The target is a putative metal associated protein from Bacillota: MEIKFITEGMACAKCEARVVEKLFSLPGVTAVKACAADGSVVVEGDGLDRDTLAEAIEDLGFDVIE

The starting binder is a nanobody, with both chains numbered sequentially: EVQLVESGGGLVQPGRSLTLSCAASGFTLEDLWTGWYRQAPGKQRELVAAIEGSDTTKADSVKGRFTISRDNAKNSIYLQMNSLRPEDTALYYCARIEQSSGWLKLVWGQGTQVTVSS

The two are predicted to dock like this:
Amino acid sequence: MEIKFITEGMACAKCEARVVEKLFSLPGVTAVKACAADGSVVVEGDGLDRDTLAEAIEDLGFDVIE
Amino acid sequence: EVQLVESGGGLVQPGRSLTLSCAASGFTLEDLWTGWYRQAPGKQRELVAAIEGSDTTKADSVKGRFTISRDNAKNSIYLQMNSLRPEDTALYYCARIEQSSGWLKLVWGQGTQVTVSS
Repeated sequence: MEIKFITEGMACAKCEARVVEKLFSLPGVTAVKACAADGSVVVEGDGLDRDTLAEAIEDLGFDVIE
Repeated sequence: EVQLVESGGGLVQPGRSLTLSCAASGFTLEDLWTGWYRQAPGKQRELVAAIEGSDTTKADSVKGRFTISRDNAKNSIYLQMNSLRPEDTALYYCARIEQSSGWLKLVWGQGTQVTVSS
């Protein structure tokens, strides 16, 4: 399954790396695409929970806009 | 050919220790992200521990009991598992991140079975 987010606050590649690493720590996540330029985060995996993923992104200090 | 080969699994009693090894070939680990995942029957695969550069991450369930390390000279990562519990029974996978078509994807080895039972 695939879940897409639009976020605010990612400024550079280091922010992208932080998001990717955090998301890979969550159950079921197998692939991530994060782009600071447009704020998009796409997560692929099995048994994903959107609220859990959004919470993880916001815990890093970025806003999930949807 | 790029490979990750896990080893060191086995049957152990609760409270005992075990060290898992993951040998990488076809690429150099260096400071790249690598990690250990596990999957018990009927459960989702979960991250156990990860290392990138000098930074490590551990799941709350193994904090204080498991330690991840890397030996660049041997191009290998290790998972030291102490105070093993029956709940730690799972197939343990070594994983790396592969970049393909703008995606970052987890790629796994074959896995090594750890069984913790009286």

The site spans a target helix carrying Val20, Glu21 and Phe24, and neighbouring strands. In the binder's CDR3 loop, Trp103 lies across target Ala31, Val32, Lys33, Val42 and Glu44, while Ile97, Leu104 and Leu106 gather around target Phe24. The backbones of binder residues 104 and 106 hydrogen-bond to target Val32 and Thr30, respectively. Framework residues add further contacts.

All structures and outcomes here are computed, not measured. Each design makes replacements in the running best, initially the starting binder.

## Design 1

Q: What does Ile97Leu + Trp103Ile do?

A: It is predicted to be very harmful. No reliable binding pose emerges, so the new contacts are unknown. Isoleucine probably cannot cover the strand surface that tryptophan's broad ring spans, although the replacement beside target Phe24 could also contribute.

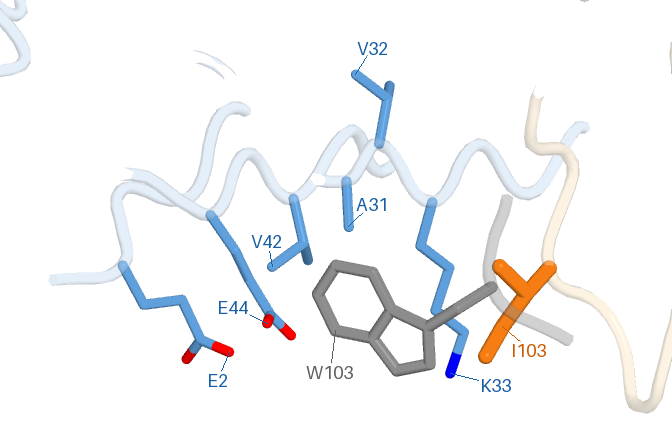
Trp103Ile near target Ala31, Lys33 and Val42, with the old side chain gray, the new one orange and target residues blue. Here and below, any dashes link polar atoms that lie close in one sampled model; the text goes by what most predictions agree on, which may be fewer bonds.

## Design 2

Q: How does Ser101Ile + Gly102Ser + Trp103Leu + Leu106Phe fare?

A: It comes out far behind in the prediction, with its placement uncertain. Binder Ser101 and Gly102 only graze target Lys33 beforehand, so suspicion falls more on shrinking Trp103 and enlarging Leu106, both established packing residues.

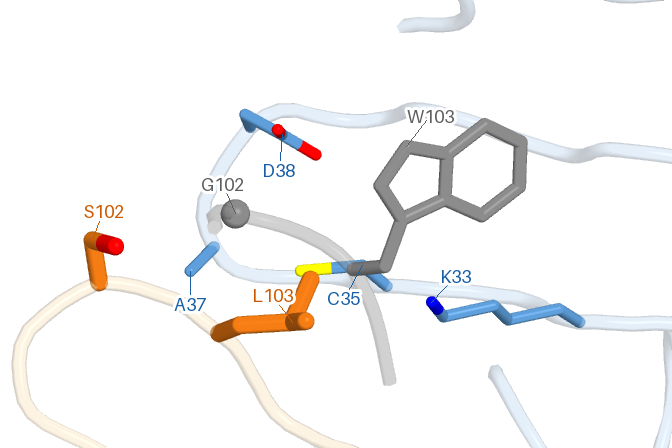
Trp103Leu + Gly102Ser near target Lys33 and Cys35, with the old binder laid onto the new pose.

## Design 3

Q: What follows from Ser101Asn + Leu104Trp?

A: Predicted binding is essentially unchanged, and the running best stays. Binder Asn101 still just brushes target Lys33. Like leucine, Trp104 rests against target Val20 and Phe24 and keeps the backbone bond to Val32, suggesting room for a large ring here.

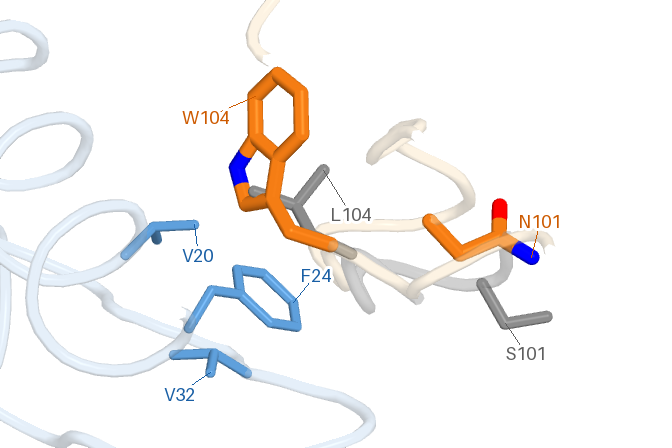
Leu104Trp + Ser101Asn with target Val20, Phe24 and Val32.

## Design 4

Q: Where does Thr28Phe + Trp33Tyr + Trp103Ile + Leu104Arg land?

A: It underperforms in silico. Of tryptophan's partners, Ile103 retains only target Lys33, a likely cause. Elsewhere in the binder, Arg104 preserves leucine's contacts, position 33 shifts its faint touch from target Glu21 to Phe24, and position 28 has no lasting contact.

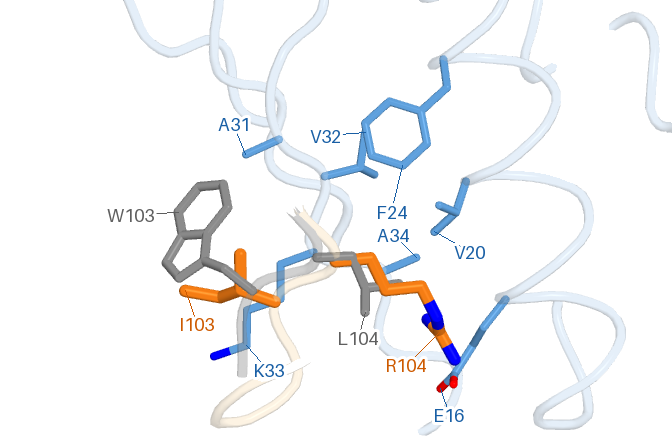
Leu104Arg + Trp103Ile with target Val20, Phe24 and Lys33.

## Design 5

Q: What about Ile97Pro + Trp103Tyr + Leu104Arg + Lys105Arg?

A: Predicted binding is reduced. All four replaced residues pack against the target beforehand, and the new pose is too uncertain to interpret. Proline may distort the base of CDR3, and tyrosine offers less surface than tryptophan, but neither effect is isolated.

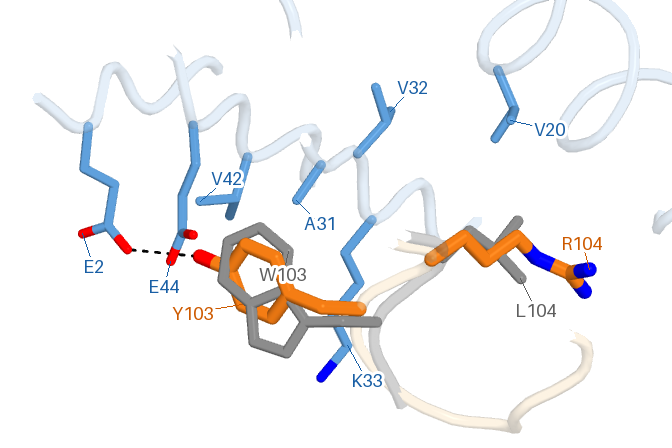
Trp103Tyr + Leu104Arg with target Val20, Ala31 and Val42.

## Design 6

Q: How does Glu52Arg + Trp103Ile compare?

A: It underperforms badly in silico and yields no dependable pose. Binder Glu52 sits near the similarly negative target Glu21, so reversing its charge looks attractive. Any benefit may be swamped by losing Trp103, or arginine may itself fit poorly.

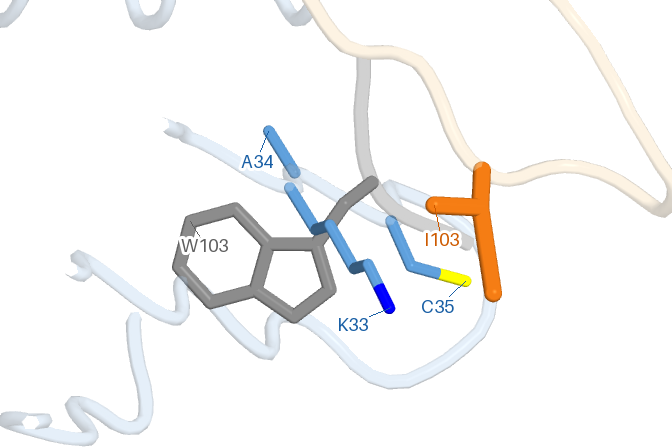
Trp103Ile near target Lys33, Ala34 and Cys35, with the old binder superimposed on the new pose.

## Design 7

Q: What happens with Thr57His + Leu106Trp?

A: Predicted binding is sharply reduced, and the binder cannot be placed with confidence. Thr57 in CDR2 hardly reaches target Glu21, whereas binder Leu106 supplies both packing and a backbone bond. Tryptophan may be too bulky for this spot beside target Phe24.

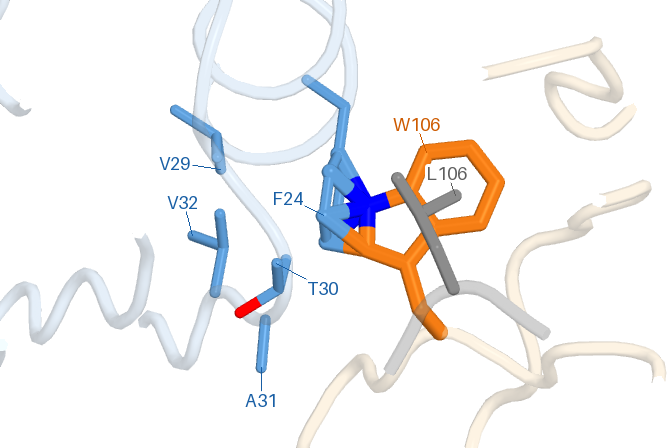
Leu106Trp with target Phe24, Val29 and Thr30.

## Design 8

Q: What is the effect of Leu104Trp + Lys105Thr?

A: The pair is predicted to be harmless, but brings no gain and is not kept. Binder Trp104 again preserves leucine's contacts, and Thr105 meets target Ala31 as lysine does. The backbone bond from binder Leu106 to target Thr30 disappears without evident cost.

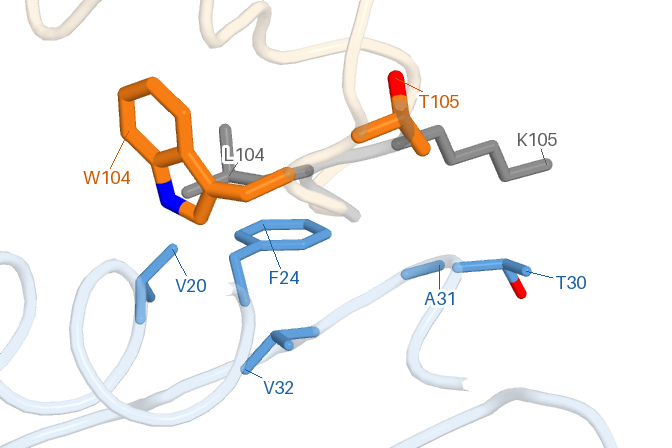
Leu104Trp + Lys105Thr with target Val20, Phe24 and Ala31.

## Design 9

Q: How does Glu52Asn + Asp55Arg turn out?

A: Predicted binding is improved, making this the running best. In CDR2, Asn52 exchanges a like-charge encounter with target Glu21 for a hydrogen bond. Binder Arg55 forms a salt bridge to that same glutamate, where aspartate has no stable contact. Better charge matching probably explains the gain, though the two contributions cannot be separated.

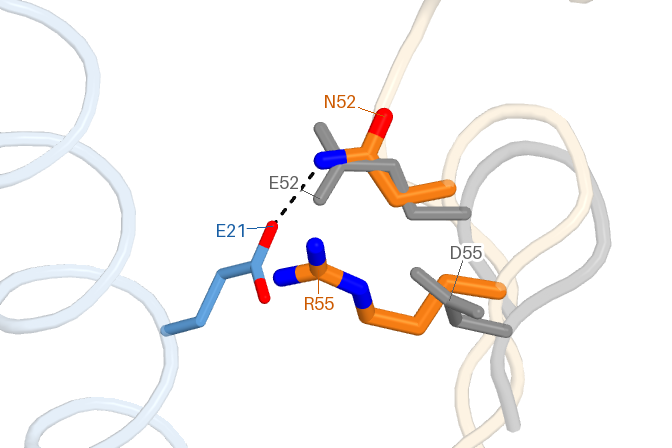
Glu52Asn + Asp55Arg with target Glu21.

## Design 10

Q: What comes of Ser101Asp + Leu106Met?

A: It is predicted to be harmful. Binder Met106 keeps leucine's contacts and adds packing against target Thr30, while Asp101 only skims target Lys33. Framework Gln44 loses its hydrogen bond to the backbone of target Asp46, which may matter, but the local contacts do not explain the decline.

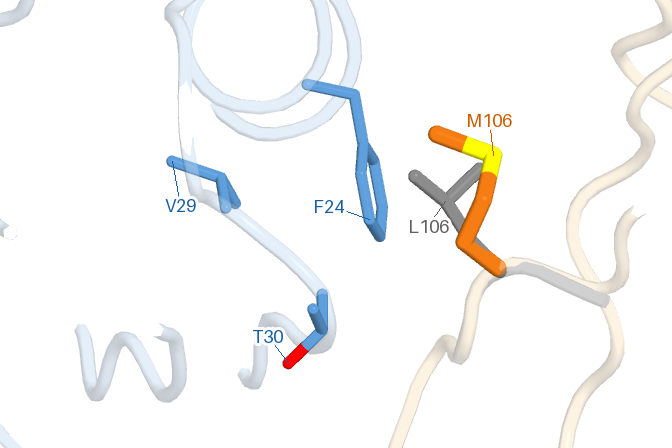
Leu106Met with target Phe24, Val29 and Thr30.

## Design 11

Q: Where does Asn52Arg + Lys58Tyr + Ile97Leu + Leu106Phe stand?

A: It falls far behind in the prediction, without a trustworthy pose. It removes the asparagine bonded to target Glu21 and alters two neighbours of target Phe24; binder Lys58 has no steady contact to lose. An aromatic at 106 again accompanies a large drop, consistent with crowding.

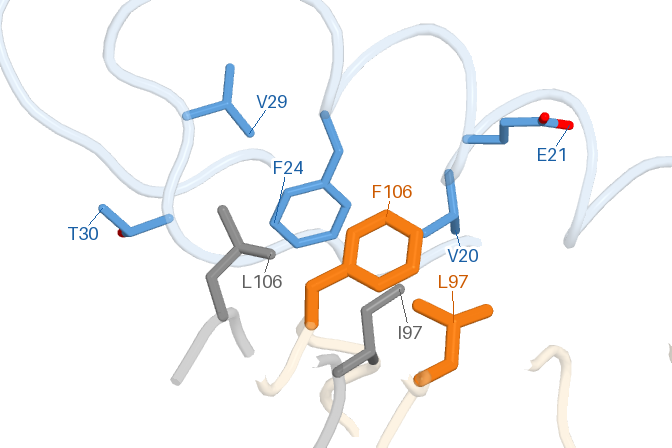
Leu106Phe + Ile97Leu with target Val20, Phe24 and Thr30.

## Design 12

Q: What does Leu32Tyr + Trp33Tyr + Ile97Leu + Leu104Tyr do?

A: It outperforms the running best in silico, and all four replacements carry forward. Binder Tyr104 retains leucine's contacts and adds a hydrogen bond to target Glu16. A ring with a polar tip plausibly suits this edge of the hydrophobic patch, though its effect is not isolated.

Binder Tyr33 and Leu97 maintain packing against target Glu21 and Phe24, respectively, and binder Tyr32 makes no consistent contact. The backbone bond between binder Leu106 and target Thr30 is lost.

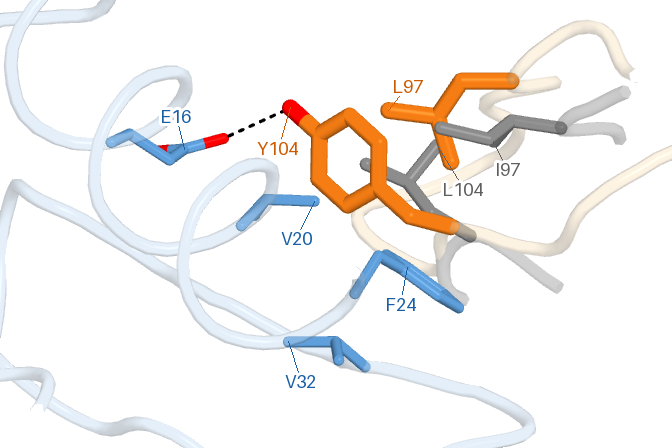
Leu104Tyr + Ile97Leu with target Glu16, Val20 and Phe24.

## Design 13

Q: How does Ser101Asp + Tyr104Arg fare?

A: Predicted binding is reduced, even though framework Gln44 gains contact with target Pro27. Binder Arg104 keeps the packing and backbone bond but, despite its positive charge, loses the hydrogen bond to target Glu16. That loss may be responsible, although Asp101, still scarcely touching target Lys33, also appears in design 10.

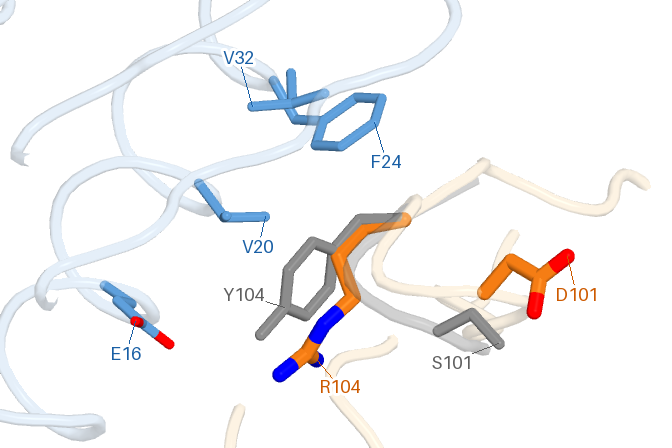
Tyr104Arg + Ser101Asp with target Glu16, Val20 and Phe24.

## Design 14

Q: What about Tyr33His + Arg55Glu + Leu97Phe + Gly102Met?

A: It is predicted to be very harmful, leaving the pose unresolved. Binder Arg55 lies near the like-charged target Arg18 in the running best, but glutamate could instead repel target Glu21. Added bulk at 97 and 102, or altered packing at 33, may also hurt.

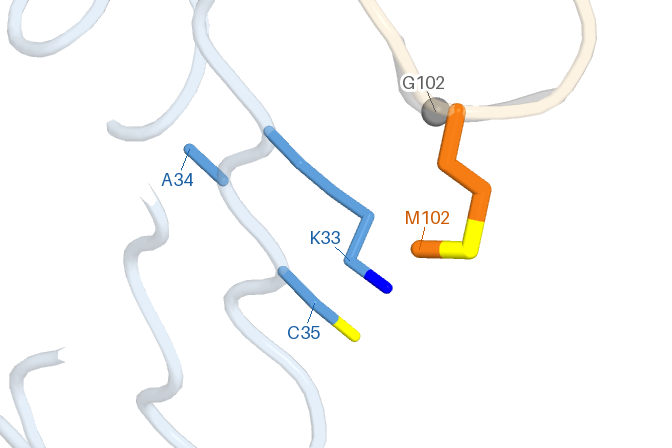
Gly102Met with target Lys33, Ala34 and Cys35.

## Design 15

Q: What follows from Leu29Val + Lys105Thr?

A: It comes out ahead in the prediction and becomes the running best. Binder position 29 has no stable target contact before or after, and Thr105 keeps the packing against target Ala31. Binder Leu97 now also reaches target Val20, suggesting a subtle adjustment, but the replaced residues' own contacts offer no explanation.

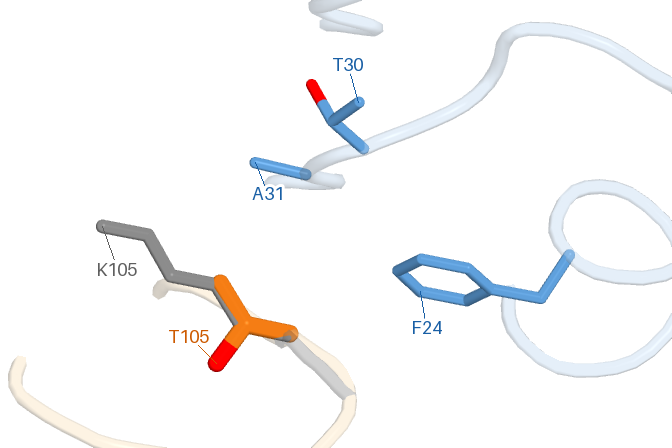
Lys105Thr with target Phe24, Thr30 and Ala31.

## Design 16

Q: What happens with Gly102Asp + Leu106Ala?

A: Predicted binding is greatly reduced. Binder Asp102 settles against target Lys33, which glycine only brushes, but Ala106 makes just glancing contact with target Phe24 and Thr30, and Leu97 loses target Val20. Alanine is probably too short to complete the hydrophobic cluster, and losing glycine's flexibility may add to the cost.

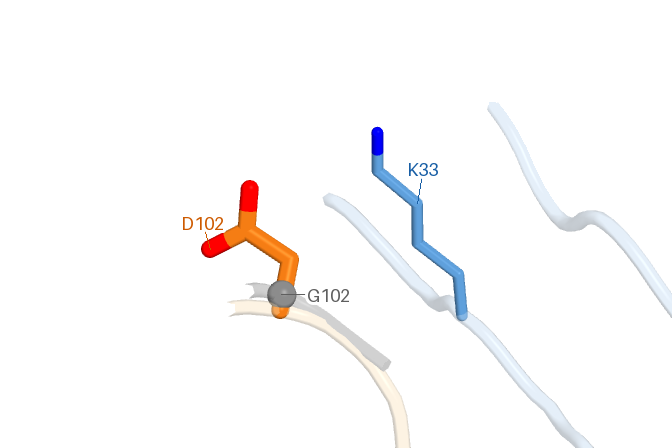
Gly102Asp with target Lys33.

## What the predictions favor

The overall best is design 15: EVQLVESGGGLVQPGRSLTLSCAASGFTVEDYYTGWYRQAPGKQRELVAAINGSRTTKADSVKGRFTISRDNAKNSIYLQMNSLRPEDTALYYCARLEQSSGWYTLVWGQGTQVTVSS

It carries Leu29Val + Leu32Tyr + Trp33Tyr + Glu52Asn + Asp55Arg + Ile97Leu + Leu104Tyr + Lys105Thr. It comes out far ahead of the start in the prediction, with moderate confidence in its modelled interface.

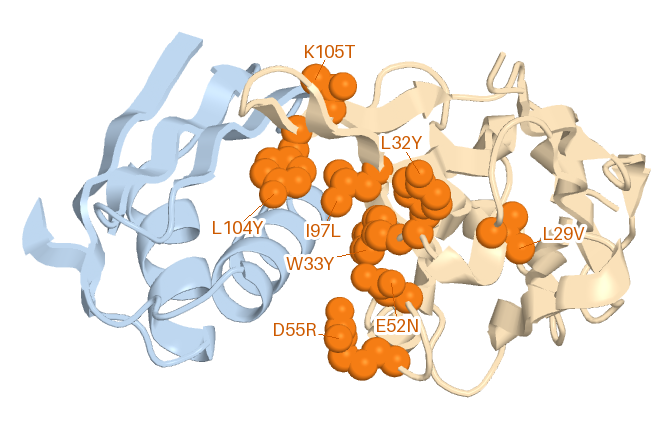
The final complex, with the target pale blue, the binder pale orange and side chains that differ from the start as orange spheres.

The predictions favor tryptophan at binder position 103, covering the target's strands, and medium-sized aliphatic residues around target Phe24: leucine or isoleucine at 97, and leucine at 106. Binder position 104 accepts large rings while keeping its backbone bond to target Val32, and tyrosine there also reaches target Glu16. Threonine at 105 suffices against target Ala31.

Around target Glu21, the favored combination is a neutral hydrogen-bond donor at 52 and a positive charge at 55, with an aromatic packing at 33. Framework Tyr37, Gln44 and Leu47 contact target Phe24, Asp46 and Ser25, respectively, though alternatives are untested.

The predictions argue against replacing Trp103, putting an aromatic or very small residue at 106, and placing acids near target Glu21. Designs with Arg52, Asp101, Arg104 or a replacement for Gly102 also fall behind. Because every design combines replacements, these preferences remain inferences.